The target was the DUF306 domain-containing protein from Nostoc.

Target sequence: MNIFKYIKKAIVFSLVVFGLSWALQSPSFAAGLEGNWKLTTLGDSPVPAEVQITANFDPSEHGINGRVVCNQYFSGYESTEDAITLRPVISTRAYCGDDRDYQYIRAIELSKSYKVSDQELTINTNDPKANVLKFVKVQ

Starting minibinder sequence: GKYRLEISLEDDDKPVFPMDAEVDLSDEKELELFAKLFKDLLKAAKKEYAGEDTPPGRVFRDADDEYMEEMREEFLEELKEMAEEAQ

All structures, and every gain, loss or neutral effect described here, were estimated by computation rather than measured.

The first step, L5Y, replaced a leucine in the binder's first strand that grazed target Lys8. It was predicted to impair binding severely. No reliable pose emerged, possibly because the larger aromatic ring did not fit, and the starting design remained the current lead.

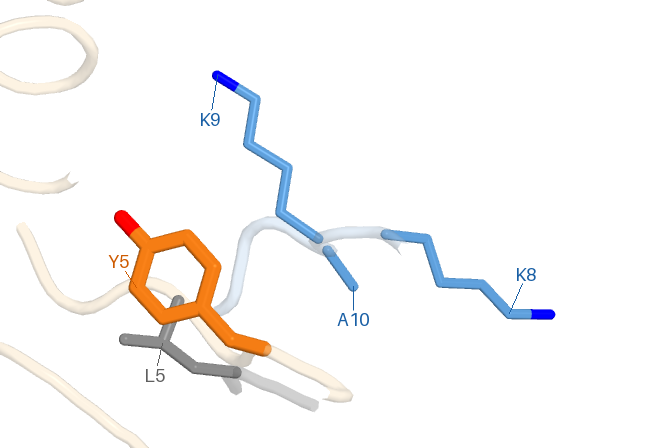
L5Y near target Lys8, Lys9 and Ala10, with the old side chain gray, the new one orange and target residues blue. Only one of the repeated predictions is pictured each time, with dashes for its possible hydrogen bonds; the description keeps to bonds found in a majority of the models.

E48Y changed a first-helix glutamate that formed a salt bridge with target Arg67 and a hydrogen bond with target Gln72. The variant underperformed badly in silico and could not be placed with confidence. Tyrosine lacks the negative charge that paired with the arginine, which probably contributed.

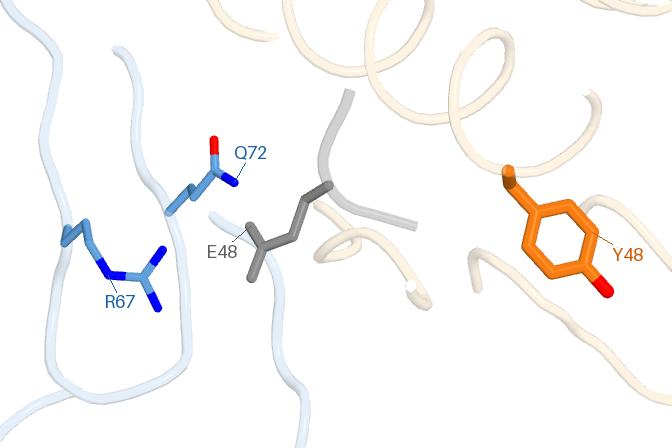
E48Y overlaid on the earlier pose, with target Arg67 and Gln72.

In the same helix, L33Q put an amide in place of a leucine resting against target Pro88. This mutation was expected to hurt considerably. Gln33 made no stable target contact and the binder shifted: its Phe34 reached target Val89, but its Glu22 and Glu30 lost packing contacts. A polar group apparently suited the nonpolar proline ring poorly.

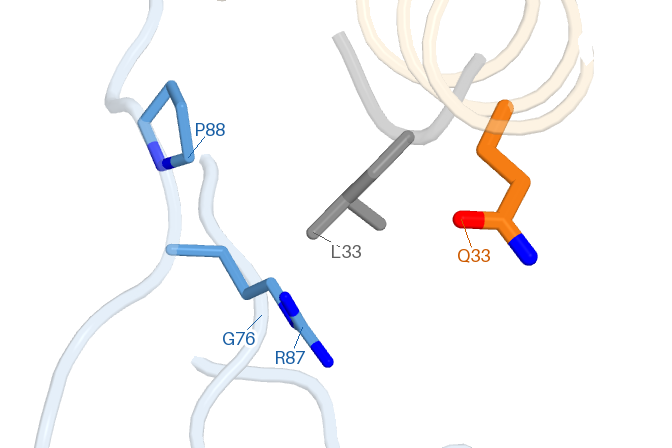
L33Q beside target Gly76, Arg87 and Pro88.

E22T altered the second strand, where Glu22 shared a backbone hydrogen bond with target Val89 and lay against target Glu109. It was predicted to improve binding and became the current lead. Thr22 kept the backbone bond and hydrogen-bonded to Glu109, probably replacing repulsion between two acids with a favorable polar contact. Salt bridges also appeared from binder Glu6 and Asp20 to target Arg93, and from binder Asp24 to target Arg87.

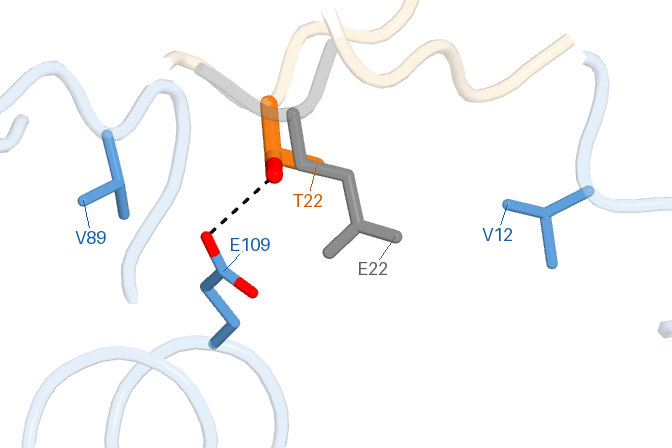
E22T with target Val12, Val89 and Glu109.

Next, D20H replaced the second-strand aspartate that paired with target Arg93 and bonded through its backbone to target Ser91. The variant fell far behind the current lead in silico. Its pose was uncertain, plausibly because a bulkier, mostly neutral histidine could not sustain the salt bridge.

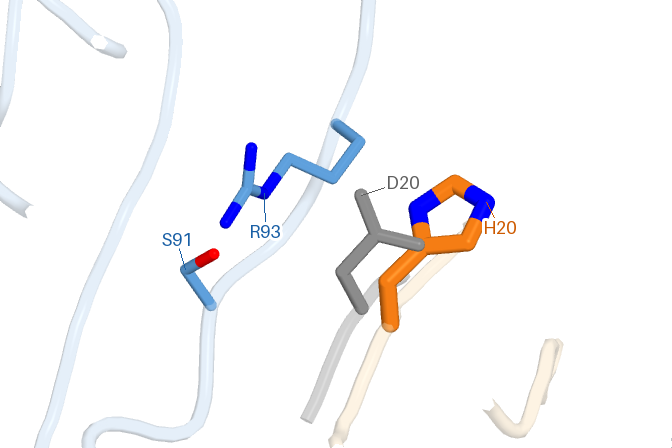
D20H with target Ser91 and Arg93.

M82P, in the third helix, exchanged a methionine lying against target Ile7 and Lys9. Predicted binding dropped sharply, and no dependable complex was obtained. Losing the long nonpolar side chain may have been responsible, compounded by proline's tendency to disrupt helices.

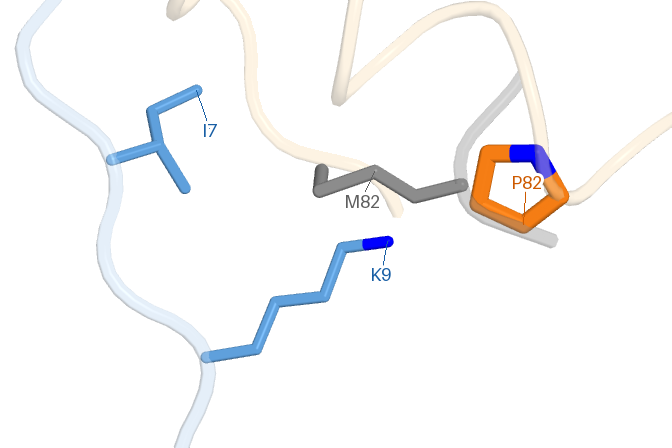
M82P overlaid on the earlier pose, with target Ile7 and Lys9.

E74Q neutralized a third-helix glutamate in marginal contact with target Ile3 and Lys5. It was expected to make little difference and was not retained. Gln74 had no persistent partner, the pose moved, and binder Arg4 lost a backbone hydrogen bond to target Ala10. The charge at this position seemed dispensable.

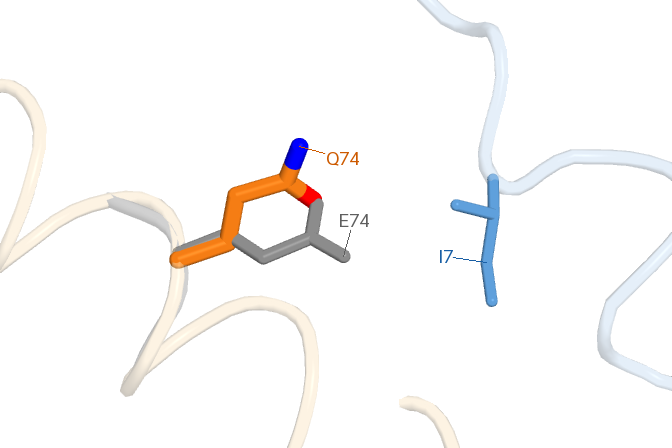
E74Q near target Ile7, with the earlier binder overlaid on the new pose.

Back in the second strand, P18L replaced a proline that leaned on target Arg93 and formed a backbone hydrogen bond with it. The mutation was predicted to impair binding greatly. No convincing pose remained, suggesting that proline's rigid ring had helped hold the backbone in position for pairing.

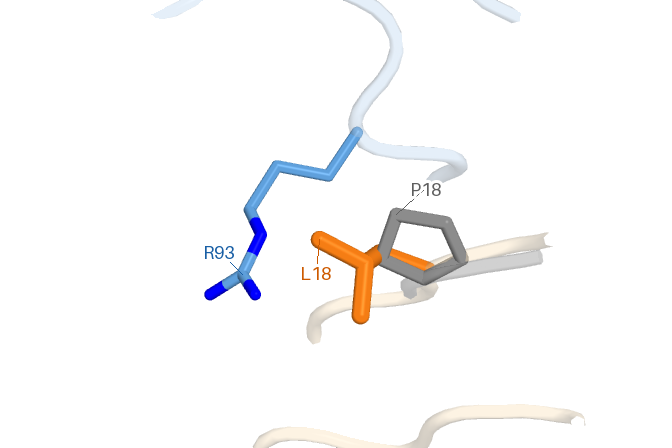
P18L overlaid on the earlier pose, with target Arg93.

M82E revisited the methionine next to target Ile7 and Lys9, this time with an acid. It underperformed by a wide margin in silico, leaving the binder's placement unresolved. Glutamate is compatible with helices, so both results here pointed to a need for methionine's nonpolar bulk, whether against the target or within the binder.

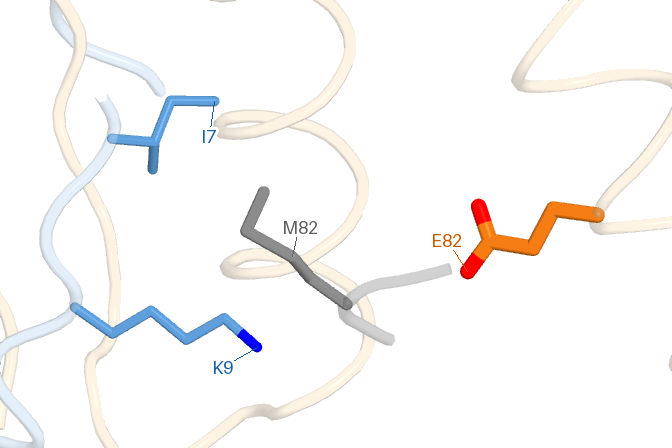
M82E overlaid on the earlier pose, with target Ile7 and Lys9.

A45R lengthened a first-helix alanine that only brushed target Gln72. It was expected to hurt substantially. The complex could not be modelled reliably, perhaps because a long, charged side chain crowded a site where the helix ran close to the target.

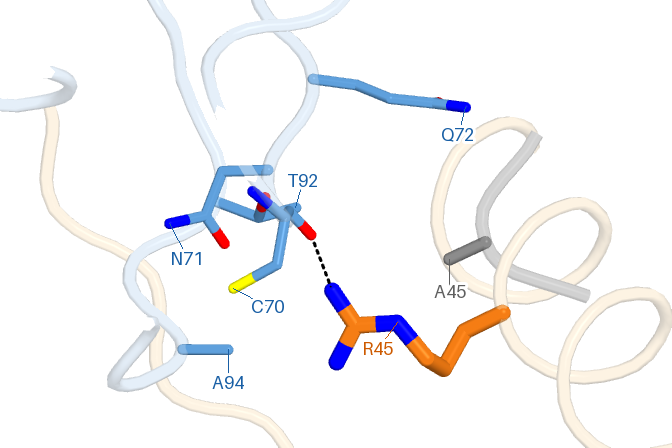
A45R among target Cys70, Asn71, Gln72, Thr92 and Ala94.

K2I replaced a first-strand lysine that lightly contacted target Val12 and Glu109. The variant outperformed the current lead in silico and succeeded it, with E22T retained. In a shifted pose, binder Ile2 and Asp24 packed against target Arg87, and binder Met19 against target Ile90, while binder Tyr3, Arg4 and Asp27 lost contacts. Isoleucine may have suited the arginine's aliphatic stem, although the rearrangement obscured the cause.

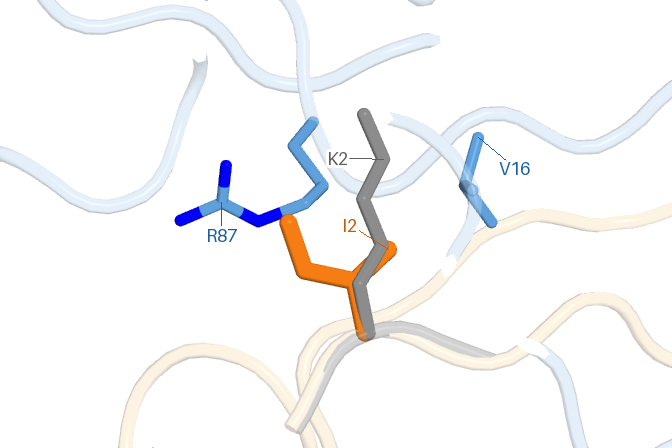
K2I near target Val16 and Arg87, with the earlier binder overlaid on the new pose.

F34L trimmed a first-helix phenylalanine seated on target Pro88 and Ile90. It was expected to help and joined K2I/E22T in the current lead. Leu34 kept both partners, while binder Met19 lost its contact with Ile90. Leucine may have fitted this nonpolar patch more comfortably, but the contacts alone did not explain the gain.

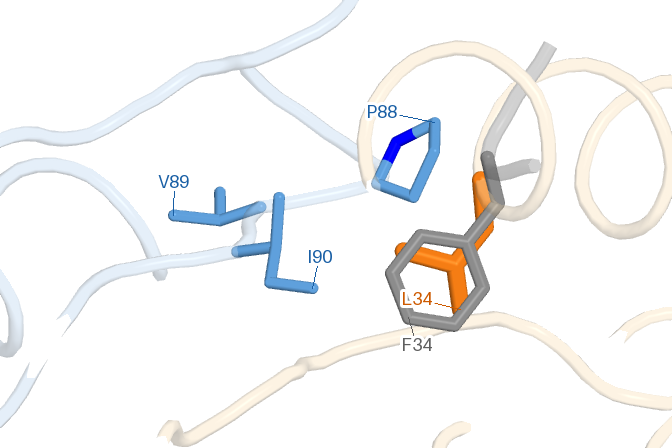
F34L against target Pro88, Val89 and Ile90.

Further along that helix, D40F substituted an aromatic ring for an aspartate lying against target Phe74. A large loss of binding was predicted. Phe40 still met Phe74, but the pose moved, costing binder Glu48 its hydrogen bond to target Gln72 and binder Asp24 its packing against target Arg87. Accommodating the ring apparently disturbed the wider interface.

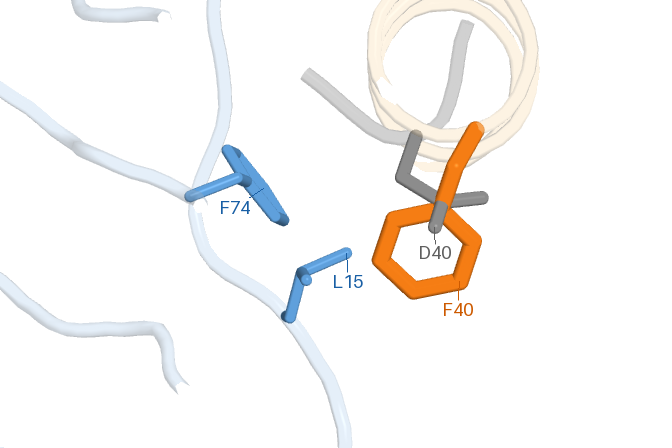
D40F with target Leu15 and Phe74.

Y67F removed the hydroxyl from a third-helix tyrosine without a consistent target contact. Predicted binding was essentially unchanged, and the current lead stayed. Phe67 likewise found no lasting partner, so the hydroxyl seemed unimportant to the interface.

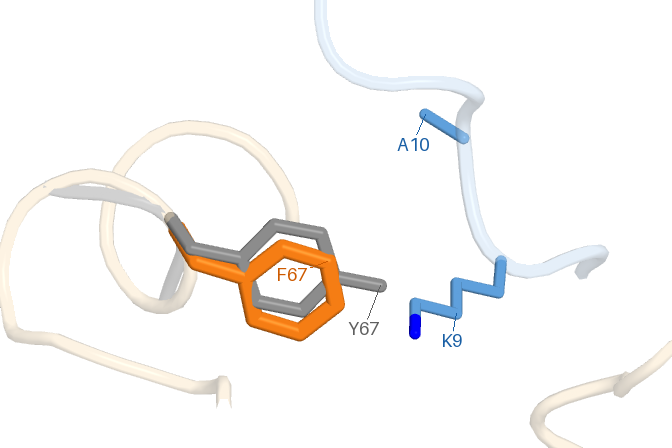
Y67F near target Lys9 and Ala10, with the earlier binder overlaid on the new pose.

F75M changed another third-helix aromatic residue that did not steadily engage the target. The variant roughly matched the current lead in silico and was set aside. Met75 reached target Phe4, but this nonpolar contact apparently brought little net benefit.

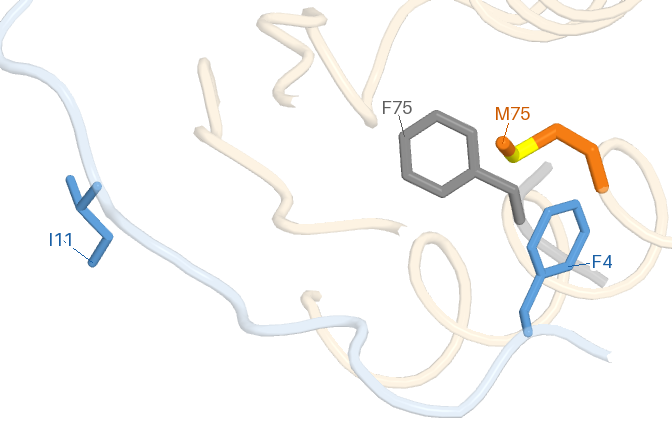
F75M with target Phe4 and Ile11.

A21L enlarged a second-strand alanine touching target Ile90. It was expected neither to help nor to hurt, and was not adopted. Leu21 preserved the contact, binder Met19 regained Ile90, and binder Glu6 packed against target Arg93. The site seemed to have room for extra bulk without needing it.

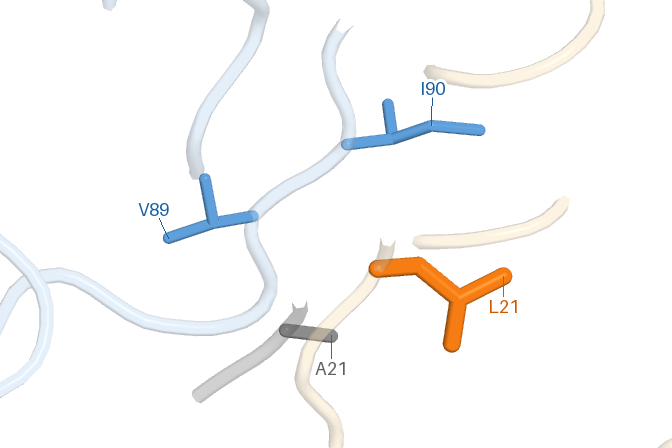
A21L beside target Val89 and Ile90.

L5A shortened the first-strand leucine, which by now had no regular target contact. The computed effect was neutral, and leucine was kept. Ala5 was similarly disengaged. Together with L5Y, this suggested that the position tolerated a smaller side chain far better than a large aromatic one.

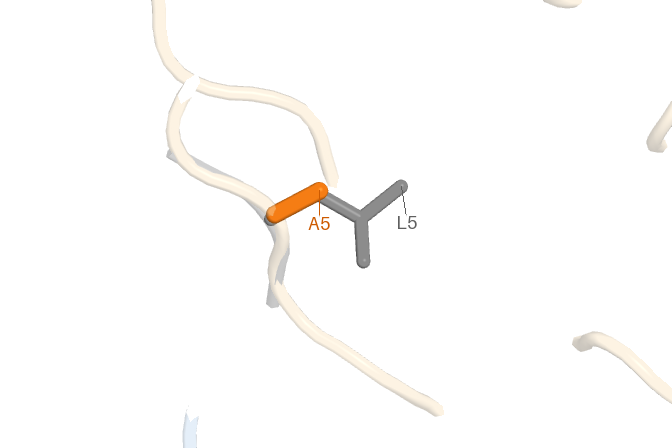
L5A with the earlier binder overlaid on the new pose and no target residue close enough to draw.

G1Y added a ring at the binder's N-terminus, where glycine had no settled target partner. It left predicted binding about the same and was not carried forward. Tyr1 only skimmed target Val12, probably too loosely to matter.

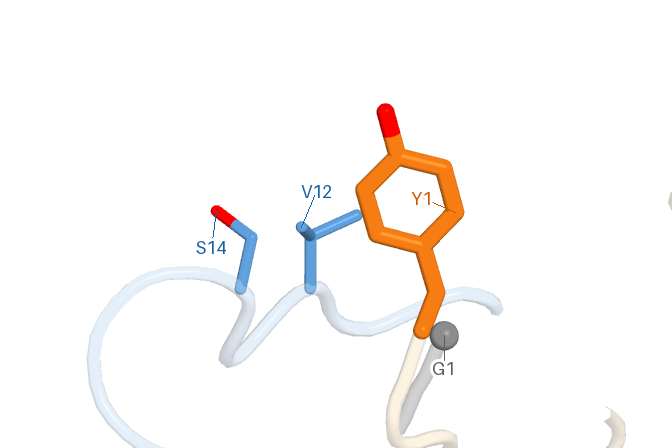
G1Y near target Val12 and Ser14, with the earlier binder overlaid on the new pose.

The best design overall was K2I/E22T/F34L, which far outperformed the starting design in silico and had a confidently predicted interface.

Final sequence: GIYRLEISLEDDDKPVFPMDATVDLSDEKELELLAKLFKDLLKAAKKEYAGEDTPPGRVFRDADDEYMEEMREEFLEELKEMAEEAQ

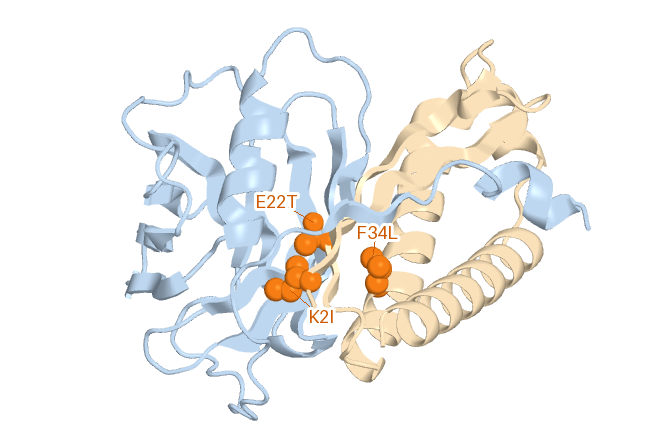
The final complex, with the target pale blue, the binder pale orange and the K2I/E22T/F34L side chains as orange spheres.

Overall, the predictions favored a binder whose second strand paired with the backbone of target Val89, Ser91 and Arg93. On that strand, they preferred proline at 18, aspartate at 20 to meet target Arg93, and neutral, hydrogen-bonding threonine at 22 beside target Glu109. In the first strand, isoleucine was preferred to lysine at 2, next to target Arg87.

The binder's first helix supplied the main nonpolar surface. Leucines at 33 and 34 covered the patch formed by target Pro88 and Ile90, and binder Leu37, Phe38, Leu41 and Ala44, which were not varied, extended the packing across to target Phe74. Binder Glu48 added an acidic anchor at target Arg67 and Gln72.

The substitutions tried at binder positions 1, 21, 67, 74 and 75 mattered little, even when they added contacts. The predictions favored keeping methionine at 82 and the acids at 20 and 48, while avoiding an acid at 22, a polar residue at 33, aromatic rings at 5 or 40, and a long, charged side chain at 45.